The target was the COX assembly mitochondrial protein from Blastocladiales, or possibly one domain of it, and the binder was a 124-residue nanobody. Structures and outcomes alike were computed rather than measured, so any effect on binding could be mistaken.

Target sequence: MKTLTRRDEEEVLKAVRKEALLKCDDLVKAYTECCAGRWVSVAWKCRTQLRAMNECLHPHTSEAVMDAKRQEILARKTATSASEPQSSQQ

Starting nanobody: QVQLVESGGGLVQAGGSLRLSCAASRRISELFAMAWFRQAPGKEREFVAKIYIRSGYITYGDSVKGRFTISRDNAEYLVYLQMDSLKPEDTAVYYCAAEDYSSPSGRRYDADYWGQGTQVTVSS

Co-folded model of the target and the binder:
């Protein structure tokens, strides 16, 4: 039975973050564009953009989403092993 | 499940004003966002305005910025679109849309629920 390695867990996190940023793209852009100004009070001026962005990102980076991605990668590894030549049986 | 009903459409002279309403079947505080879109005959649907309910963030399409204002009702069932300085190019069917929290989207064109639309016609 295959399990996820530490490297696999890093790839899970990277993939989930990438997908979350894509799903929340316009809000991420809205926040980053607000922050690009020279204003000292960026945190205050950009609070609604930041809150909107975080409210979007949070459900797409939840443990449930992480677990779904883990299962996707595990299924891929299992399918790949099933299709490999039997030469490793030696 | 959310039903959305638009109202307030009609015929108006260029330079005039009109206010659209969108009634939601649930409290809007339960929604992630509400938005307005429009579609003119033979054209693709165009983003008009979006309000992210809890954060209060509001964004507009470039063609309506400065002329249209999205707002919400204090009773938490209505969203409005105040349309000022109307032009013939604003003639379209206007749709109300909403997102809930099941899979929120940070893309302005995404929505989970749609109204049936209300016609706005701006004569020259």
């Amino acid at each position: 039975m295959k399990t996820l390695t530490r490297r696999d867990e890093e790839e899970v996190l990277k993939a989930v973050r990438k997908e979350a940023l894509l799903k929340c793209d316009d809000l991420v852009k809205a926040y980053t564009e607000c922050c690009a100004g020279r204003w000292v009070s960026v945190a205050w001026k950009c609070r609604t953009q930041l809150r909107a962005m975080n409210e979007c990102l949070h459900p797409h980076t939840s443990e449930a989403v992480m677990d779904a991605k883990r299962q996707e990668i595990l299924a891929r590894k299992t399918a790949t092993s099933a299709s490999e030549p039997q030469s490793s049986q030696q | 499940q959310v039903q959305l009903v638009e109202s307030g459409g009609g015929l108006v002279q260029a330079g005039g004003s009109l206010r659209l309403s969108c009634a939601a079947s649930r409290r809007i505080s339960e929604l992630f966002a509400m938005a307005w879109f429009r579609q003119a005959p033979g054209k693709e649907r165009e983003f008009v305005a979006k309000i992210y309910i809890r954060s209060g963030y509001i964004t507009y399409g470039d063609s309506v910025k400065g002329r249209f204002t999205i707002s919400r009702d204090n009773a938490e069932y209505l969203v409005y679109l105040q349309m000022d300085s109307l032009k013939p190019e604003d003639t379209a069917v206007y749709y109300c849309a909403a997102e809930d929290y099941s899979s929120p989207s940070g893309r302005r064109y995404d929505a989970d629920y749609w109204g049936q639309g209300t016609q706005v016609t701006v004569s020259s």

The site comprised two helical stretches of the target, Leu22 to Ala30 and Thr48 to His60, mixing nonpolar side chains with charged ones. The binder's Phe32 in CDR1 and Tyr52, Ser55 and Tyr57 in CDR2 lay mainly against the second stretch, while CDR3 hydrogen-bonded to both. Numbering here is sequential along each chain, not an antibody scheme. Every substitution was made in the template, the best binder so far.

The first design, carrying Ser55→Thr, Pro104→His and Gly106→Met, was predicted to fall far short of the template. No reliable pose emerged. The binder's Pro104 had rested on target Cys56 and Pro59, and Gly106 had made backbone hydrogen bonds to target Lys23, Asp26 and Leu27, a close approach that larger side chains may have obstructed.

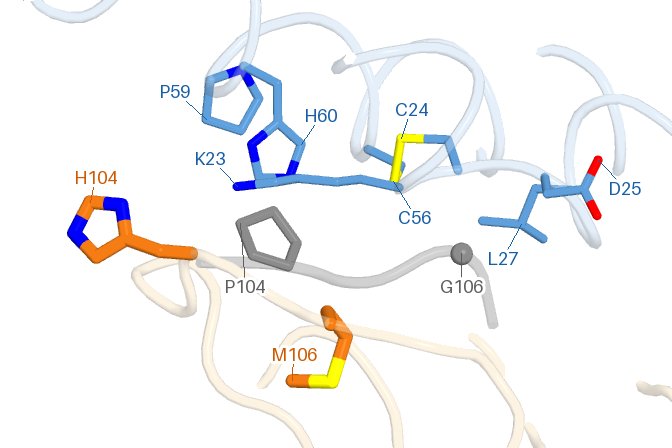
Gly106→Met and Pro104→His laid onto the template's pose near target Lys23, Leu27 and Pro59, with old side chains gray, new ones orange and target residues blue. These views use one predicted model apiece and draw its polar contacts as dashes; some don't hold up in repeat predictions, and the text doesn't count them.

Phe32→Tyr with Ser55→Ala was a predicted gain for binding. Ala55 stayed against target Arg51 and Ala52 and added a backbone hydrogen bond to Arg51, while the binder's Arg54 reached target Glu55. Tyr32 only grazed the target, where phenylalanine had packed against Glu55 and Cys56. Neither substitution could be credited alone, and both entered the template.

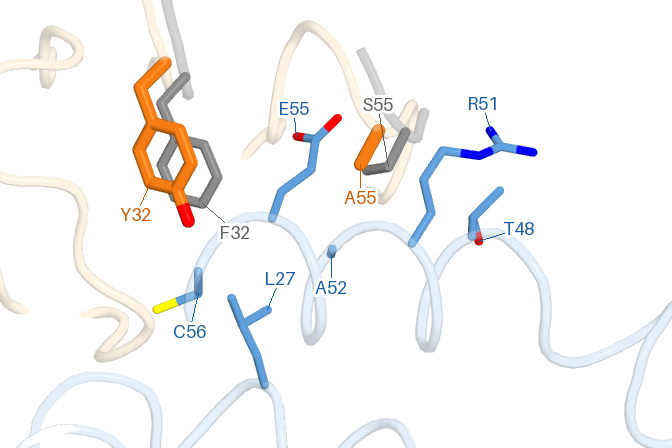
Ser55→Ala and Phe32→Tyr near target Arg51, Ala52 and Glu55.

Computed against this template, Tyr32→Phe with Pro104→Ala came out negative. Phe32 packed more fully, on target Leu27, Glu55 and Cys56, but Ala104 traded proline's contact with target Pro59 for Cys56, and the new Arg54 contact and Ala55 hydrogen bond disappeared. Proline's ring may also have helped hold CDR3 in shape.

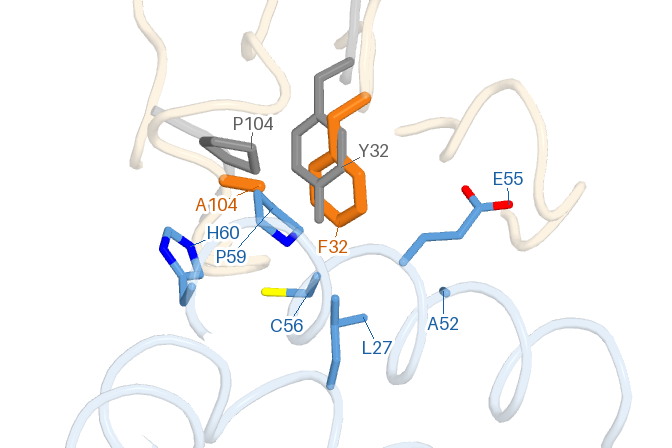
Tyr32→Phe and Pro104→Ala near target Leu27, Cys56 and Pro59.

For Ser105→Trp with Arg107→Trp, predicted binding was sharply down, and no pose could be trusted. Ser105 had brushed target Lys23, Leu27 and Cys56, and Arg107 had leaned on Lys23. Two bulky indoles were probably too much for this part of CDR3.

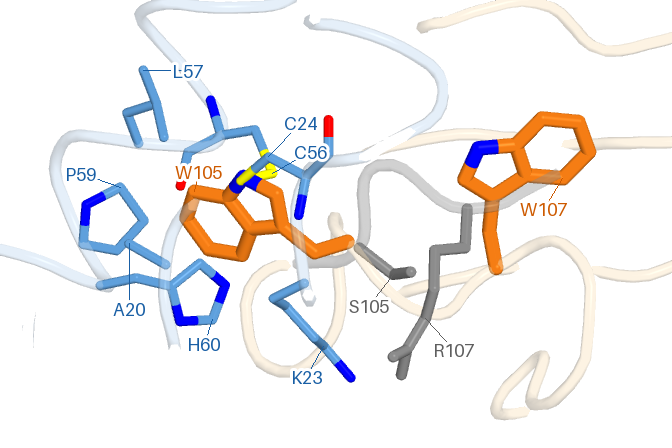
Ser105→Trp and Arg107→Trp laid onto the template's pose near target Lys23 and Cys56.

Under Ala55→Ser, Tyr57→Phe and Pro104→Gly, modelled affinity moved downward. Phe57 kept all of tyrosine's neighbours, target Leu27, Ala30, Thr48, Gln49 and Ala52. Ser55, however, lacked the hydrogen bond to target Arg51, and Gly104 had no side chain to lay on target Pro59.

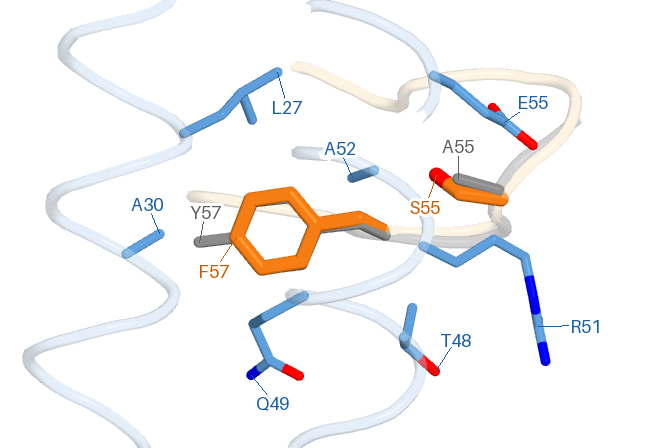
Tyr57→Phe and Ala55→Ser near target Leu27, Thr48 and Arg51.

The design with Gly56→Leu, Gly106→Pro and Asp110→Ile was expected to underperform the template badly. It had no dependable pose. Gly56 had skimmed target Thr48 and Asp110 had made no lasting contact, so suspicion fell on position 106, where proline lacks the backbone NH that glycine can donate.

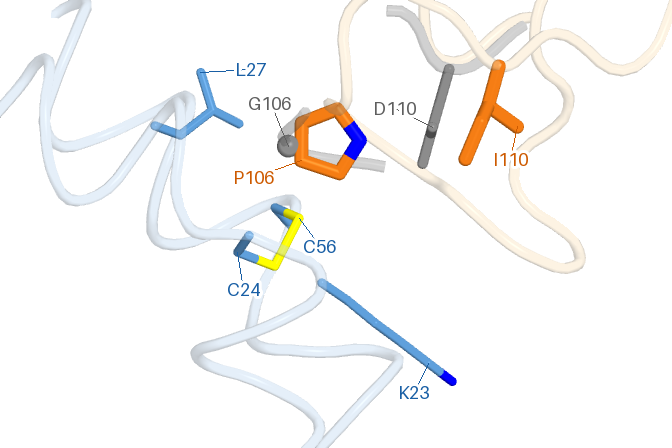
Gly106→Pro and Asp110→Ile with target Lys23, Leu27 and Cys56.

Tyr52→His, Ser105→Gly and Gly106→Leu together were a predicted loss. His52 still lay on target Leu27, and Gly105, like serine, made only glancing contact. Leu106 kept the backbone bond to target Lys23 but not those to Asp26 and Leu27, and the binder's Arg108 also released Asp26. New contacts from Tyr32 and Tyr101 apparently did not compensate.

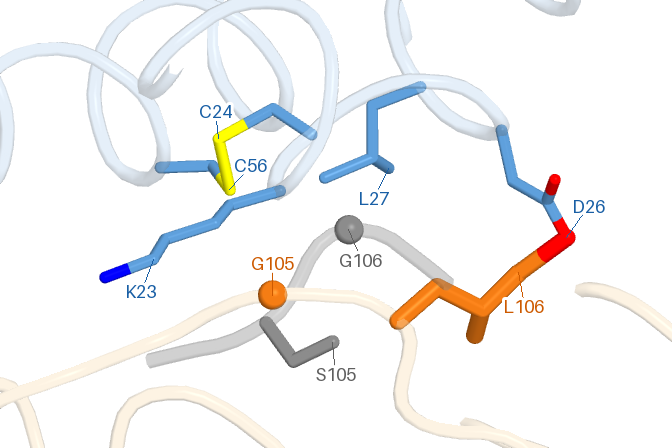
Gly106→Leu and Ser105→Gly near target Lys23, Asp26 and Leu27.

The computed outcome of Ala55→Ser, Ser103→Gly and Asp110→Glu was negative. Positions 103 and 110 stayed clear of the target before and after. Ser55 again lacked the hydrogen bond to target Arg51, which suggested that alanine suited this spot better, although a looser CDR3 could have contributed.

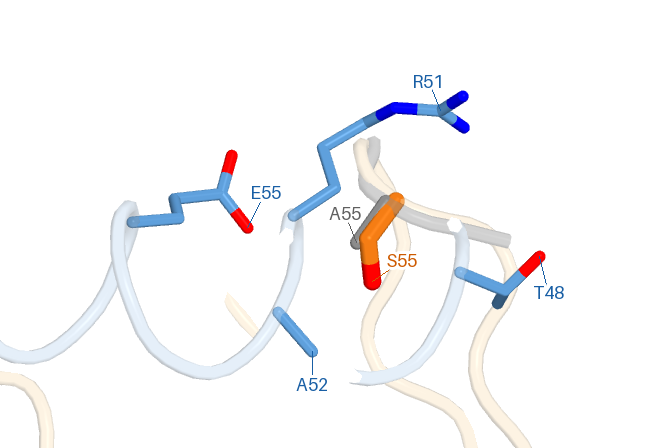
Ala55→Ser near target Arg51 and Ala52.

With Ser103→Asn, Gly106→Ala and Arg107→Thr, predicted binding was far down. Asn103 came within light reach of target His60. Ala106 packed against target Cys24, Asp26 and Leu27 but kept a backbone bond only to Lys23, and the short Thr107 gave up arginine's contact with Lys23. Added packing seemed a poor exchange for these losses.

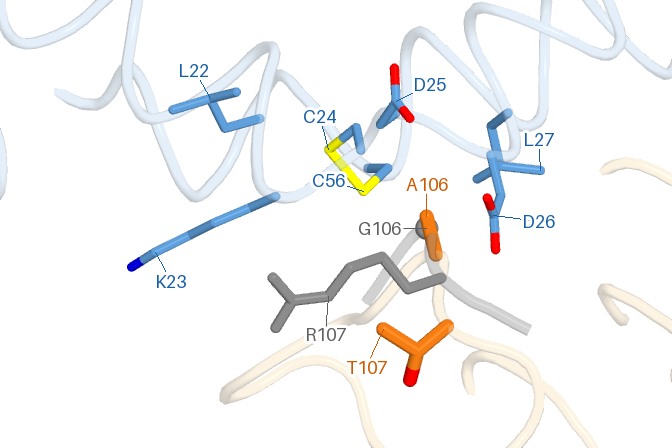
Gly106→Ala and Arg107→Thr near target Lys23, Asp26 and Leu27.

Under Tyr52→Ser, Tyr101→Arg and Ser102→Lys, modelled affinity moved upward. Tyr101 had made no lasting contact, whereas Arg101 formed a salt bridge with target Glu55, a plausible source of the gain. Ser52 gave up tyrosine's contact with target Leu27, and Lys102 just reached target Pro59. The binder's Tyr32 now packed on Leu27 and Cys56 and hydrogen-bonded to the backbone of target Ala52, although Ala55 and Gly106 lost hydrogen bonds. All three substitutions joined the template.

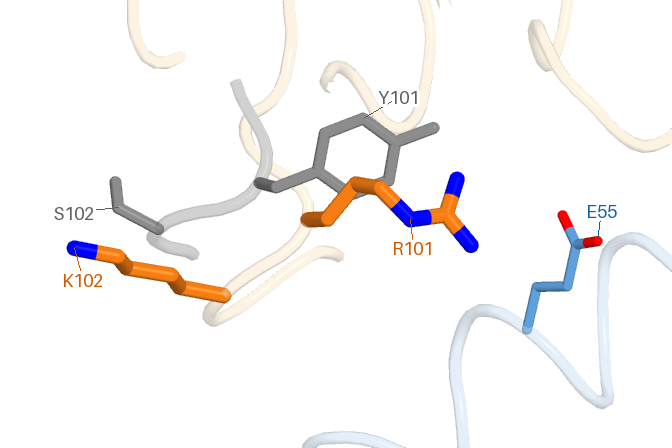
Tyr101→Arg and Ser102→Lys with target Glu55.

The design carrying Ser103→Gly and Pro104→Glu was predicted to trail the new template by far. It yielded no credible pose. Ser103 had only skirted target Lys23 and His60, but Pro104 had covered target Cys56 and Pro59, a nonpolar patch likely to disfavor a carboxylate.

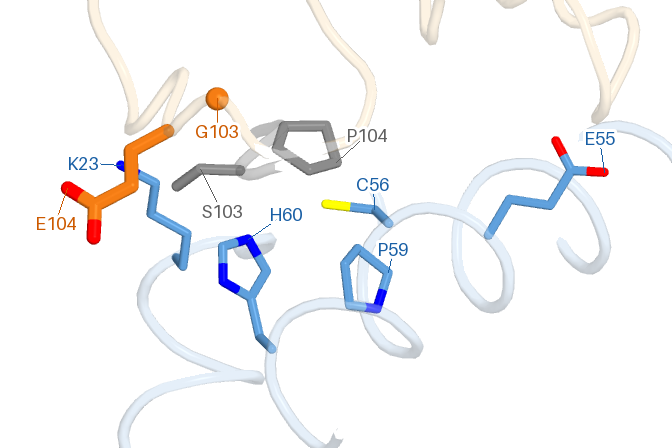
Pro104→Glu and Ser103→Gly laid onto the template's pose near target Cys56, Pro59 and His60.

Tyr57→Ser with Arg101→Glu was a large predicted loss, leaving the pose unresolved. Serine could hardly replace a ring that spanned target Leu27, Ala30, Thr48, Gln49 and Ala52, and glutamate put a like charge where arginine had paired with target Glu55. Either might have sufficed.

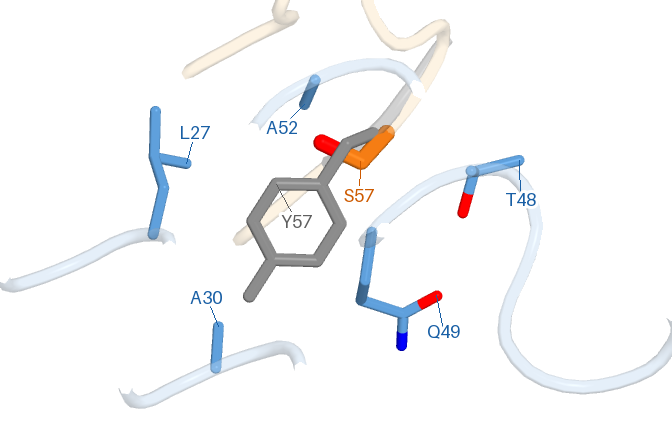
Tyr57→Ser laid onto the template's pose near target Leu27, Thr48 and Ala52.

Computed against the template, Ser103→Arg with Arg107→Ser was strongly negative. In this template Arg107 hydrogen-bonded to the backbone of target Leu22, formed a salt bridge with Asp25 and lay against Asp26. Ser107, short and uncharged, merely grazed Asp26, and Arg103 offered only a light touch on target His60.

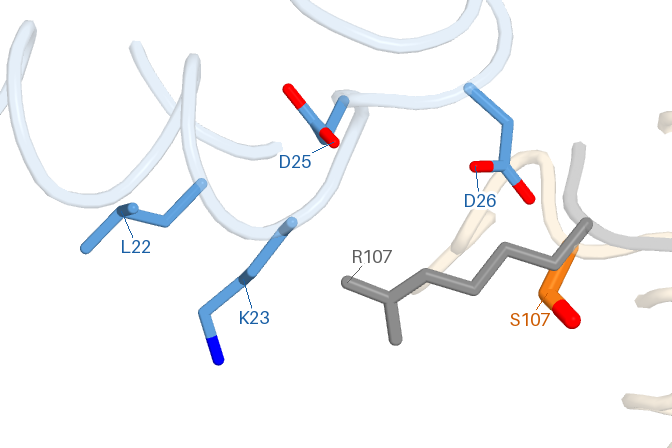
Arg107→Ser near target Leu22, Asp25 and Asp26.

For Ser52→Gly with Ala55→Gly, predicted binding was steeply down, with no convincing pose. Ser52 had brushed target Ala52, and the binder's Ala55 had sat against target Arg51 and Ala52. Two glycines removed that small surface and may have made CDR2 too flexible.

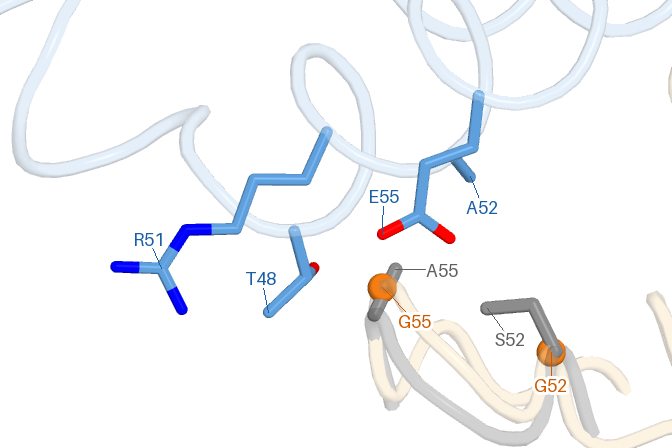
Ala55→Gly and Ser52→Gly laid onto the template's pose near target Arg51 and Ala52.

Under Arg101→Lys, Gly106→Met and Arg107→Asp, modelled affinity dropped greatly. The pose was again uncertain. Lysine preserved the charge that had met target Glu55, but methionine added bulk near target Leu27, and aspartate would probably be repelled by target Asp25 and Asp26.

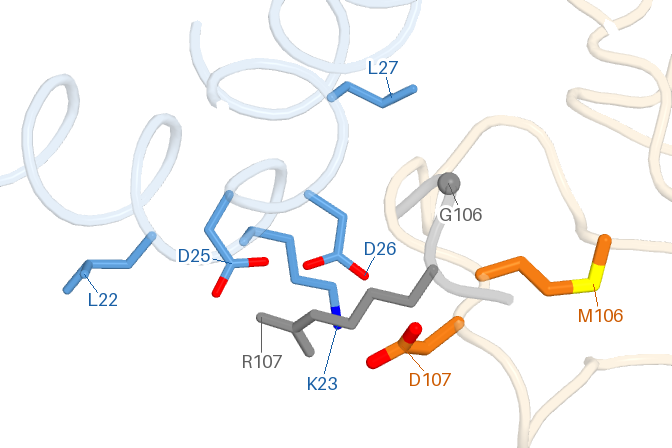
Arg107→Asp and Gly106→Met laid onto the template's pose near target Asp25, Asp26 and Leu27.

The design with Tyr32→Phe, Tyr57→Phe and Gly106→Ser was expected to bind much more weakly than the template. Both rings kept their packing, but Phe32 lacked the hydrogen bond to target Ala52. Ser106 gained hydrogen bonds to the backbone of target Lys23, Asp25 and Asp26, while the binder's Arg107 lost its salt bridge to Asp25. New hydrogen bonds did not guarantee a better design.

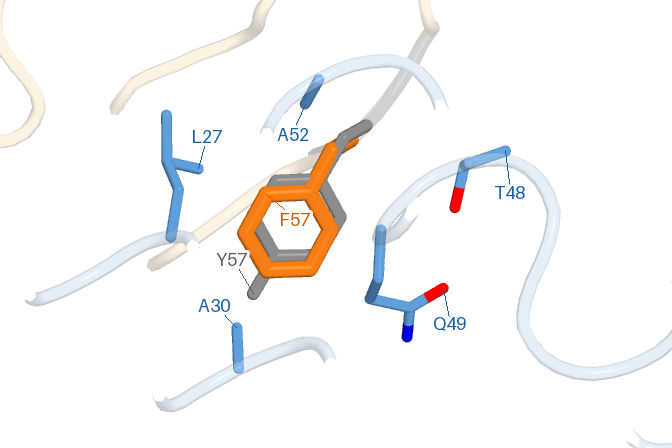
Tyr57→Phe near target Leu27, Ala30 and Gln49.

Tyr32→Leu with Lys102→Arg was a heavy predicted loss and gave no trustworthy pose. The second substitution kept the charge at a position that scarcely met the target. The likelier cause was losing Tyr32, whose ring had covered target Leu27, Glu55 and Cys56 while it hydrogen-bonded to Ala52.

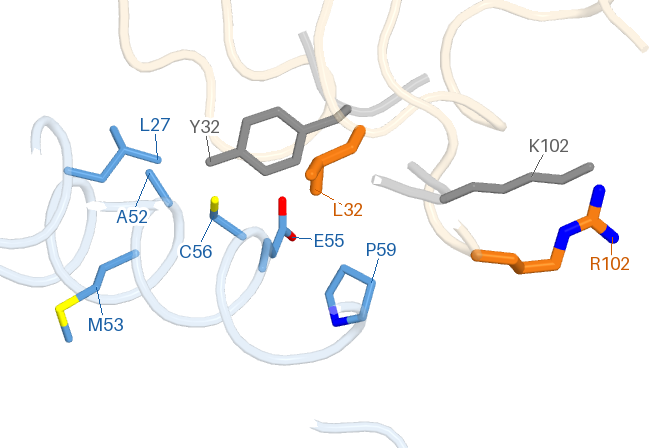
Tyr32→Leu and Lys102→Arg near target Leu27, Cys56 and Pro59.

The computed outcome of Tyr32→Arg with Gly56→Leu was strongly negative, again without a reliable pose. Arginine brought a flexible, charged chain to a partly nonpolar seat, and leucine may have crowded target Thr48, which glycine had only skimmed.

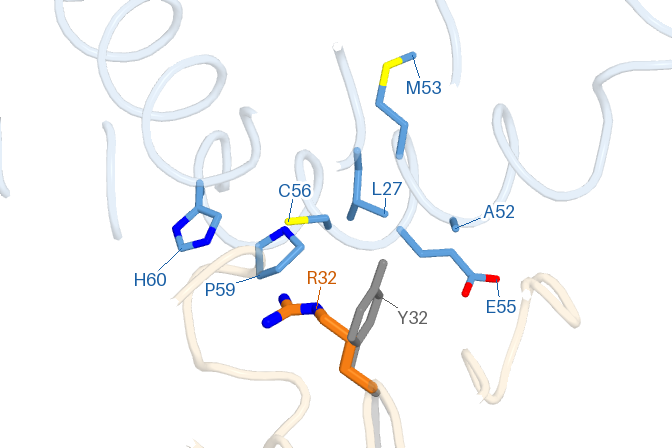
Tyr32→Arg laid onto the template's pose near target Leu27, Glu55 and Cys56.

The best design overall therefore carried Phe32→Tyr, Tyr52→Ser, Ser55→Ala, Tyr101→Arg and Ser102→Lys. It was predicted to bind far better than the starting nanobody, with moderate confidence in its interface.

Final nanobody: QVQLVESGGGLVQAGGSLRLSCAASRRISELYAMAWFRQAPGKEREFVAKISIRAGYITYGDSVKGRFTISRDNAEYLVYLQMDSLKPEDTAVYYCAAEDRKSPSGRRYDADYWGQGTQVTVSS

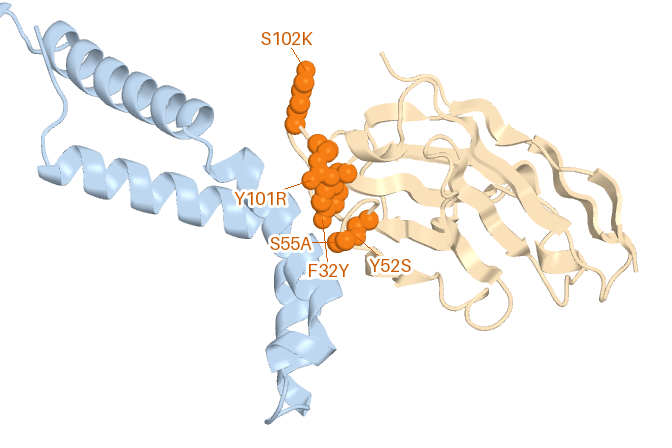
The final complex, with the target pale blue, the binder pale orange and side chains that differ from the start as orange spheres.

The predictions favored two tyrosines on this target: binder position 32 over target Leu27 and Cys56 with a hydrogen bond to Ala52, and position 57 across both helical stretches. They favored alanine at binder 55 against target Arg51 and Ala52, proline at 104 on target Cys56 and Pro59, and arginines at 101 and 107 to pair with target Glu55 and Asp25. Designs fared worse when they put acids at 101, 104 or 107, shortened Arg107, removed either aromatic ring, added bulk at 56 or 105, or replaced Gly106. Because substitutions always came in groups, these preferences remained inferences about each position.